Designing a minibinder against aspartyl-tRNA amidotransferase

The target was aspartyl-tRNA amidotransferase from Eubacteriales.

Target sequence: MSKLADRLSEDFKAAMKNKDKDRKTVIQMVRAAVLQYEKDEQVEATDGDIMKIVEKEIKKRRELITEVADQRPEAAEEAKFEISILEDYLPEQLDEAELREIIQNTVNEIGASSMKDMGRVMKEVLAKVQGQADGSSISTIVKEILG

Starting binder sequence: DFDDDFDDDYDDAIEEELNKNPIAIMILDRAIQIYRRLDRELFKFVMRLGEILGIKDEEKVHKVARKLEKALRKIFEILFRILIRILYKLLQ

Structure prediction before any mutation:
């Protein structure tokens, strides 16, 4: 039994009880994405699967913010609010200094020395920080270290 | 929502029951996705009309777009409540 799936269900009921339409909608969208994933893959979603789905939902909203920035400030603020809701379902996020240290240590551990090693470094770092940093932040730092 | 003559507690109970059914969850999500797409297209359309009409005050055009988006949101909220009631009846 997935703990995140139970938490999503409980939080949906709480949002309904509190008349929090915005939170209810975001939670329902995540629950729908989890159900679609389970149907497509013919599996029961694990907490790891749900975290990946939540990360994807956050990425969609970050892309929207970039696209609409100055033209639709209210839409950008709404997307930022939705991201804050979604982040509650991920482990505590690493700050830049913590992330750099993990990436530098990983580069040293596997002997990576050039951009040819980018894929190996990314795979190892993503496994270590699952849910605590987004992929674009990781890739930026890896490029800085390997480049 | 208060002025819509709908019973909010009844509609909330129906929606909670529907959210026990995976098919209902996915249908309701699709409706939300369609609304969000229509909202984006409405905004683009209004901004395009401002360009075609030569309106130089972008903030004025932007305010009109926001007013129309608010109206669309109200219409969607009514339609969503109707959808919940229809879906509940169909799944009995």
């Amino acid at each position: 039994m997935s703990k995140l799936a139970d938490r999503l269900s409980e939080d949906f009921k709480a949002a309904m009880k509190n008349k929090d339409k915005d939170r209810k909608t975001v939670i329902q969208m995540v629950r729908a994405a989890v159900l679609q994933y389970e149907k497509d893959e013919q599996v029961e979603a694990t907490d790891g699967d749900i975290m990946k789905i939540v990360e994807k939902e956050i990425k969609k909203r970050r892309e929207l913010i970039t696209e609409v920035a100055d033209q639709r400030p209210e839409a950008a603020e709404e997307a930022k609010f939705e991201i804050s809701i979604l982040e509650d379902y991920l482990p505590e996020q690493l700050d830049e200094a913590e992330l750099r240290e993990i990436i530098q240590n990983t580069v040293n551990e596997i002997g990576a020395s050039s951009m040819k090693d980018m894929g190996r470094v990314m795979k190892e770092v993503l496994a270590k920080v699952q849910g605590q940093a987004d992929g674009s932040s990781i890739s930026t730092i890896v490029k800085e270290i390997l480049g | 929502d208060f002025d819509d003559d709908f019973d909010d507690d009844y509609d909330d109970a129906i929606e909670e029951e529907l959210n026990k059914n995976p098919i209902a969850i996915m249908i309701l999500d699709r409706a939300i996705q369609i609304y969000r797409r229509l909202d984006r297209e409405l905004f683009k359309f209004v901004m395009r009309l401002g360009e075609i009409l030569g309106i130089k005050d972008e903030e004025k055009v932007h305010k009109v777009a926001r007013k129309l988006e608010k109206a669309l949101r109200k219409i969607f909220e009514i339609l969503f409540r109707i959808l919940i009631r229809i879906l509940y009846k169909l799944l009995q």

All structures and outcomes here were predicted by a model rather than measured, and real binding may differ.

The first mutant changed the binder from E to D at position 16, N to W at 19, M to S at 26 and D to T at 39. Predicted affinity fell far below that of the starting design. Originally, N19 in the first helix lay against target F12 and hydrogen-bonded to R31. In the second helix, M26 covered target L35 and Q36, and D39 paired with target R72. The mutant could not be placed reliably, so the damage could not be traced to any one mutation.

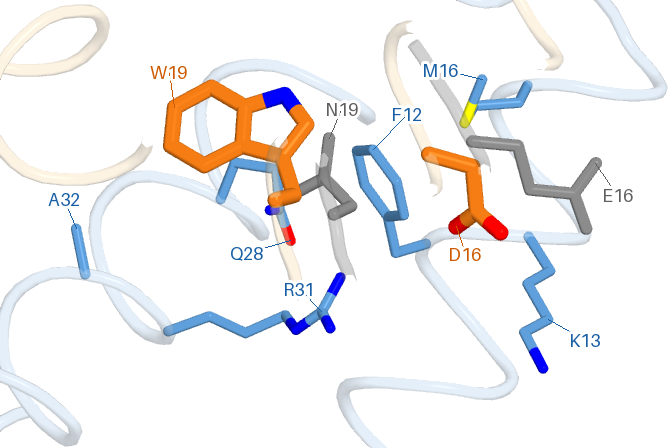
N to W at 19 and E to D at 16 near target F12, K13 and R31, with old side chains gray, new ones orange and target residues blue. Only one of the repeated predictions is pictured each time, with dashes for its possible hydrogen bonds; some don't hold up in repeat predictions, and the text doesn't count them.

The next mutant combined D to N at position 12, M to F at 26, D to E at 29 and F to Q at 43, and ranked far worse than the start. N12 lost a salt bridge to target K19, and F26 only grazed target Q36, suggesting that a rigid ring fitted less well than flexible methionine. The salt bridges from binder D39 and E69 to target R72 also vanished.

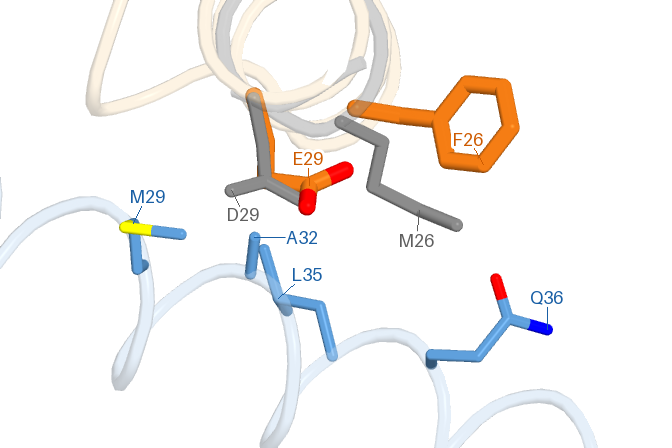
D to E at 29 and M to F at 26, facing target A32, L35 and Q36.

With D to G at position 1 and H to Q at 62, predicted affinity stayed about level. Position 1 had no lasting target contact. H62, in the third helix, had hydrogen-bonded to the backbone of target Q71, which Q62 merely brushed, so that bond appeared dispensable.

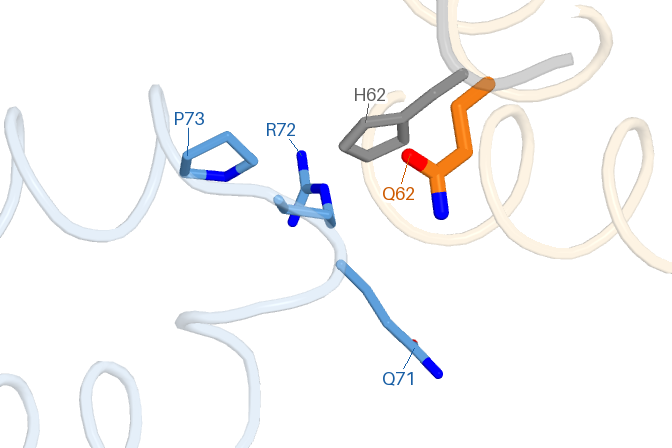
H to Q at 62, beside target Q71 and R72.

Changing D to E at position 1 and E to S at 15 gave a poorer predicted binder than the start. Serine still touched target M16 but lost glutamate's salt bridge to target K24. Since position 1 remained outside the interface, that missing charge pair was the likelier cause.

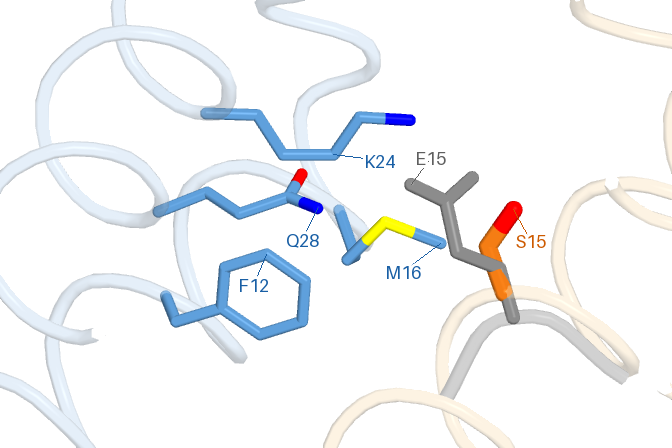
E to S at 15, near target M16 and K24.

A mutant with D to E at position 9, N to Q at 19 and R to K at 30 outperformed the start in silico and became the current lead. Q19, longer by a methylene, kept its contacts with target F12 and R31 and added a hydrogen bond to Q28, which binder I25 and I32 now engaged too. E9 gave up a salt bridge to target K19 and K30 made no stable contact, making glutamine the plausible, though unproven, source of the gain.

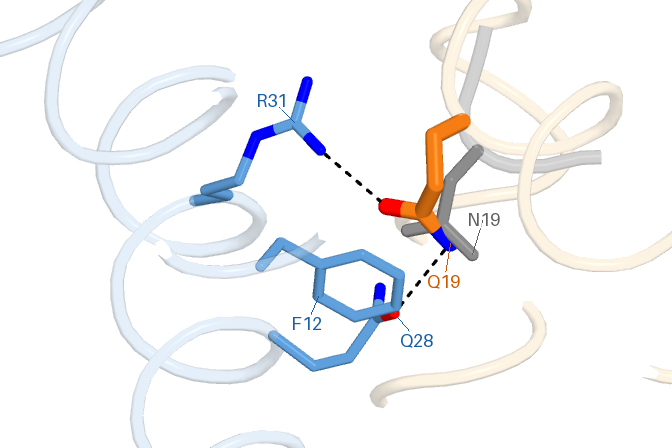
N to Q at 19, among target F12, Q28 and R31.

On this background, M to W at position 26 and D to M at 29 sharply decreased predicted affinity. W26 hydrogen-bonded to target Q36 but left L35, while binder M29 still rested on target A32. Binder Q19 and I25 lost their hydrogen bonds to target Q28, as if the added bulk had pushed the helices apart.

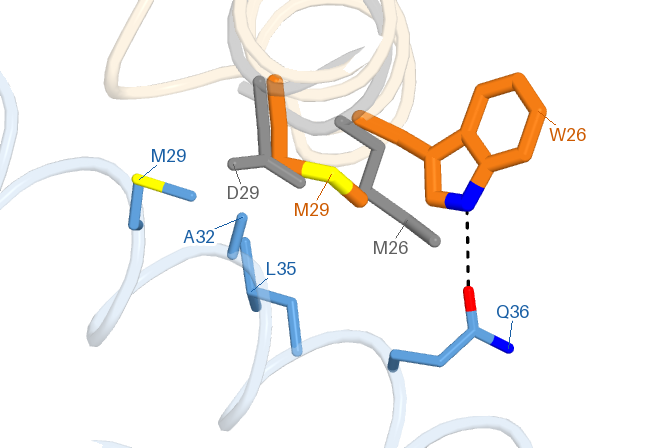
M to W at 26 and D to M at 29, opposite target A32, L35 and Q36.

The mutant carrying R to A at position 36 and E to Q at 77 ranked far below the current lead. Binder R36 had lain across target M29 and paired with E82, despite the nearby positive charge of R61, while binder E77 had paired with target K21. Neither replacement could form a salt bridge, which may explain why no dependable binding arrangement emerged.

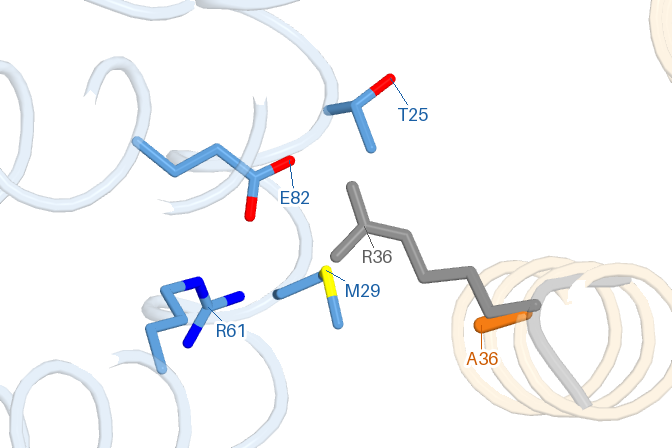
R to A at 36, overlaid on the earlier design's pose, with target M29, R61 and E82.

Predicted affinity also fell steeply with Q to L at position 19 and F to L at 43. The modelled placement was too uncertain to reveal new contacts. Leucine's side chain could not replace the hydrogen bonds from Q19 to target Q28 and R31, and it lacked the ring that F43 had laid against target R72. Either loss might have mattered.

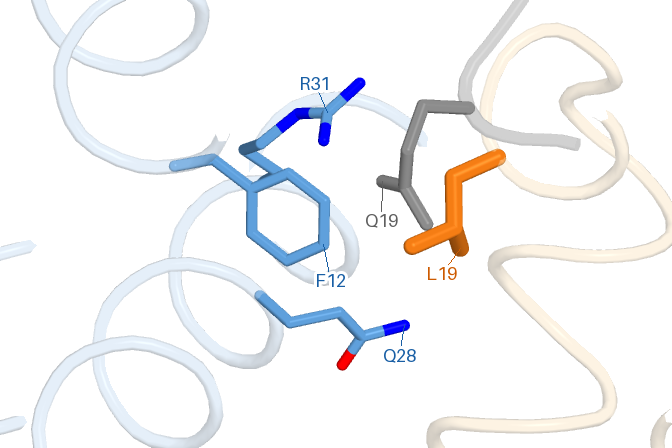
Q to L at 19, near target F12, Q28 and R31.

Together, I to L at position 25, D to W at 39 and R to K at 66 made a much poorer predicted binder. L25 retained its packing but lost a backbone hydrogen bond with target Q28. Target R72 lost its salt bridges to binder positions 39 and 69, and K66 scarcely reached target E74, arginine's former partner. Disrupting these charge pairs probably contributed.

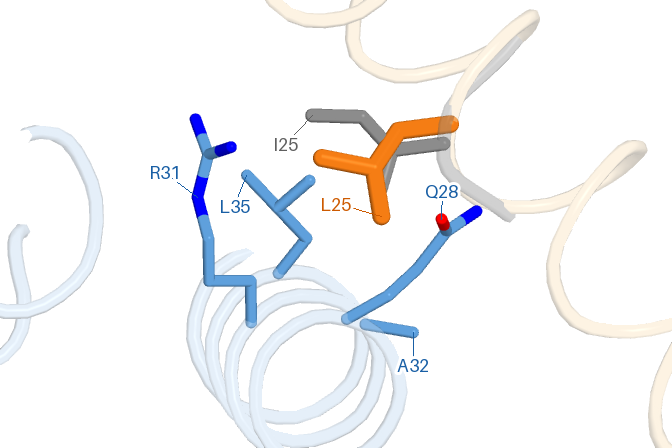
I to L at 25, facing target Q28, R31, A32 and L35.

A mutant with Q to D at position 19, L to A at 28 and R to K at 73 underperformed the current lead in silico. D19 formed a salt bridge with target R31 but no longer bonded to Q28, and K73 lost arginine's pairing with target D22. Binder position 28 stayed marginal. The new charge pair apparently did not cover the losses.

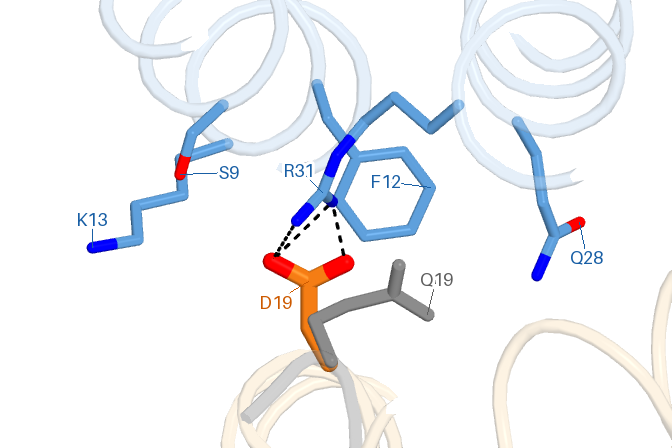
Q to D at 19, beside target F12, Q28 and R31.

The ranking hardly moved with D to Q at position 12 and E to Q at 69, and neither was kept. Q12 added a hydrogen bond to the backbone of target M16, while Q69 dropped the salt bridge to target R72. These effects may have been small, or may have cancelled.

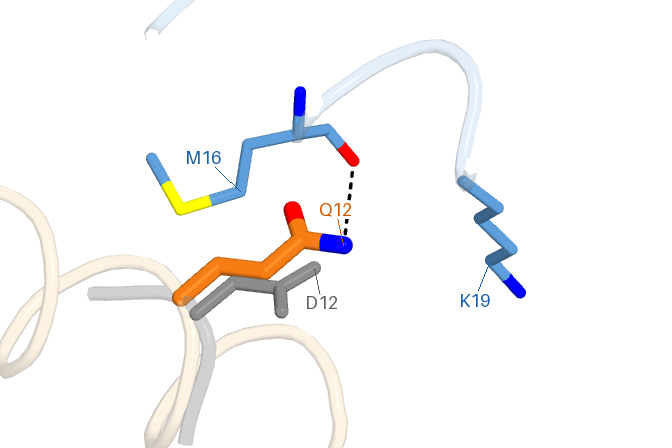
D to Q at 12, near target M16 and K19.

Pairing F to L at position 43 with R to L at 73 greatly decreased predicted affinity. L43 still rested against target R72, but the third helix lost salt bridges from position 73 to target D22 and from R66 to target E74. The cost of removing the ring could not be separated from these losses.

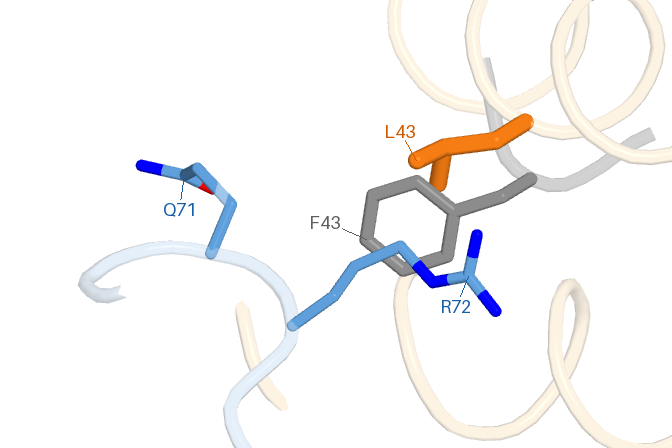
F to L at 43, beside target Q71 and R72.

Next came E to L at position 16, I to V at 25, M to I at 26 and E to N at 69. Predicted affinity rose, and this mutant became the current lead. L16 traded a salt bridge with target K13 for packing against F12, while still touching K13. V25 and I26 preserved contact with target A32, L35 and Q36, and N69 gave up the pairing with target R72. A better hydrophobic fit was a reasonable explanation, though no mutation was tested alone.

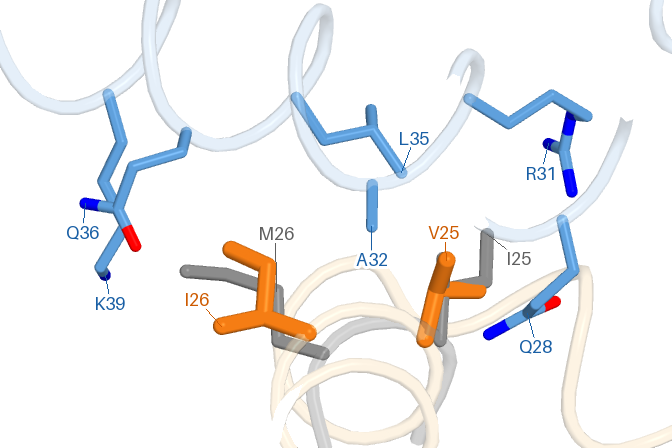
I to V at 25 and M to I at 26, opposite target A32, L35 and Q36.

The mutant with L to I at position 16, D to E at 29 and N to S at 69 ranked worse than this new lead. Isoleucine, branched closer to the backbone, touched target M16 instead of F12, and binder F43 lost contact with target Q71. These shifts may have outweighed the new packing of E29 against target M29 and a hydrogen bond from S69 to target R72.

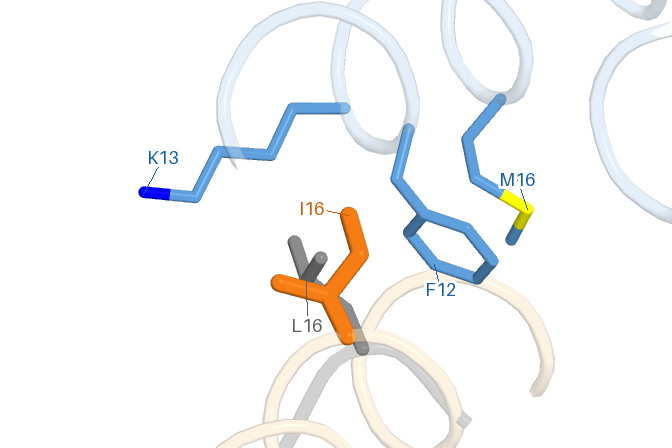
L to I at 16, among target F12, K13 and M16.

With I to E at position 23 and D to G at 29, predicted affinity increased, and both mutations entered the current lead. Where I23 had made no lasting contact, E23 formed a salt bridge with target K39. G29 only skimmed target A32, and removing an acid from this nonpolar spot may have let the second helix settle. Binder R40 gained contact with target L64, although Q19 and V25 lost their hydrogen bonds to target Q28.

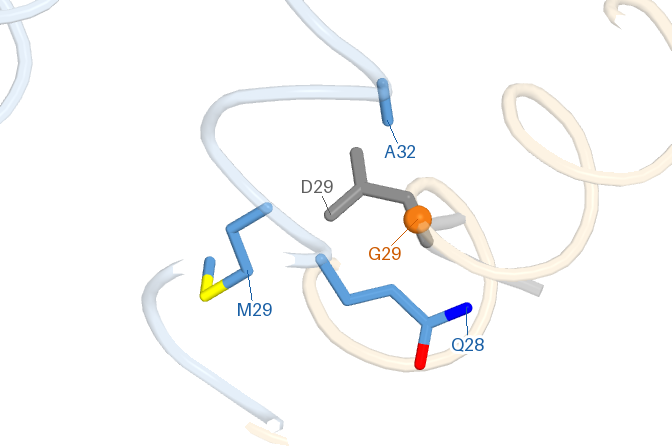
D to G at 29, facing target Q28, M29 and A32.

Changing D to G at position 12 and E to D at 23 left predicted affinity essentially unchanged, so the current lead stood. The shorter D23 still paired with target K39, suggesting that charge mattered more than length. G12 largely withdrew from target M16 at no evident cost.

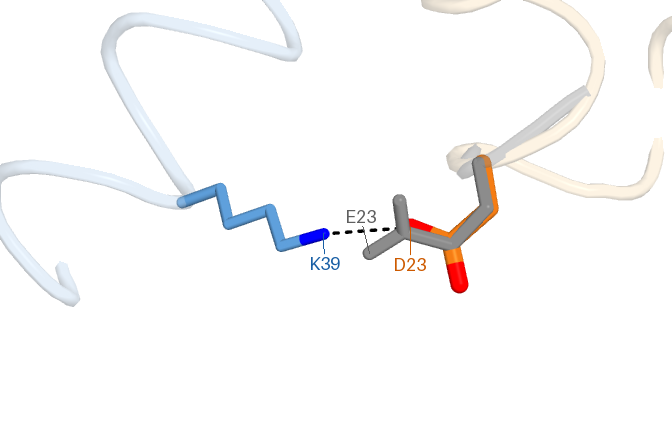
E to D at 23, beside target K39.

Another mutant combined L to P at position 16, E to L at 23, I to L at 32 and R to Y at 36, and underperformed in silico. L32 kept its packing against target T25, Q28 and M29. However, L23 lost the salt bridge to target K39, and Y36 offered target E82 only a hydrogen bond. P16 left target F12 and K13 and may also have strained the first helix.

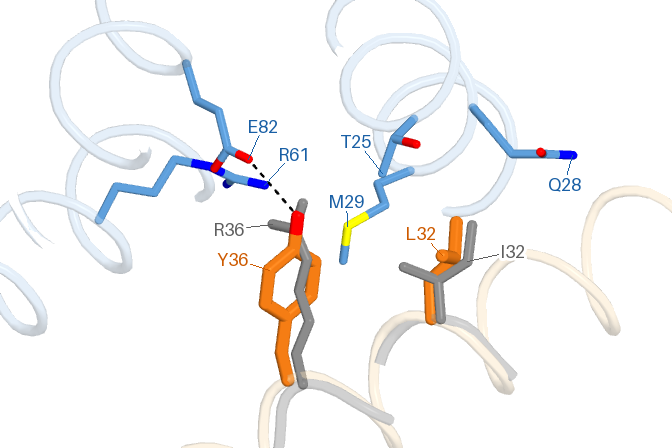
R to Y at 36 and I to L at 32, near target T25, M29 and E82.

Introducing L to S at position 16 and F to R at 43 produced a poorer predicted binder than the current lead. Small, polar serine abandoned the packing against target F12 and K13. R43 gained a salt bridge to target E74 but brought positive charge beside R72, where repulsion may have offset the benefit.

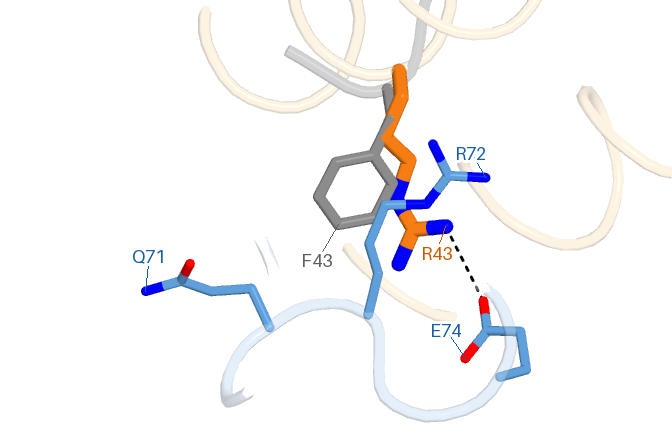
F to R at 43, among target Q71, R72 and E74.

The best design was therefore the lead that acquired E23 and G29, having inherited E9, L16, Q19, V25, I26, K30 and N69. It ranked far better than the start, and its interface was predicted with confidence.

Final binder sequence: DFDDDFDDEYDDAIELELQKNPEAVIILGKAIQIYRRLDRELFKFVMRLGEILGIKDEEKVHKVARKLNKALRKIFEILFRILIRILYKLLQ

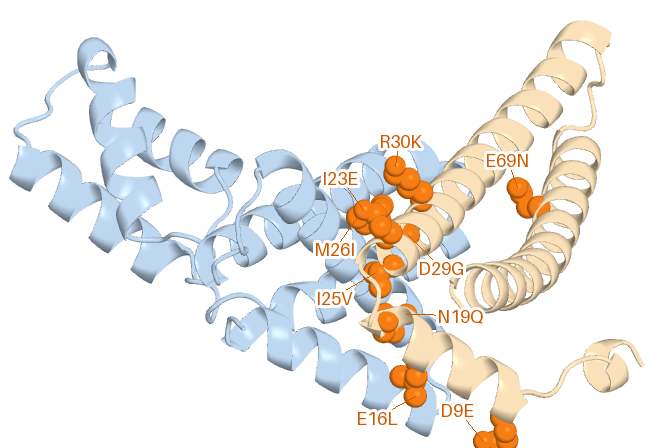
The final complex, with the target pale blue, the binder pale orange and side chains that differ from the start as orange spheres.

In the binder's first helix, the predictions favored leucine at 16 against target F12, and glutamine at 19 to touch that ring while hydrogen-bonding to target R31. In the second helix, they favored compact nonpolar residues, with P22, V25 and I26 around target L35 and I32 over target T25, Q28 and M29, plus glycine at 29 and phenylalanine at 43 against target R72. Around this core they favored complementary charges: binder E15, E23 and D39 opposite target K24, K39 and R72, and binder R36 and K44 opposite target E82 and E67. Binder positions 12, 62 and 69 appeared more forgiving.

The predictions disfavored aromatic residues at binder position 26, longer side chains at 29, and replacement of L16, Q19 or F43, as well as removal of the charges at 15, 36 and 39. Because every mutant carried several mutations, these preferences remained inferences from combinations.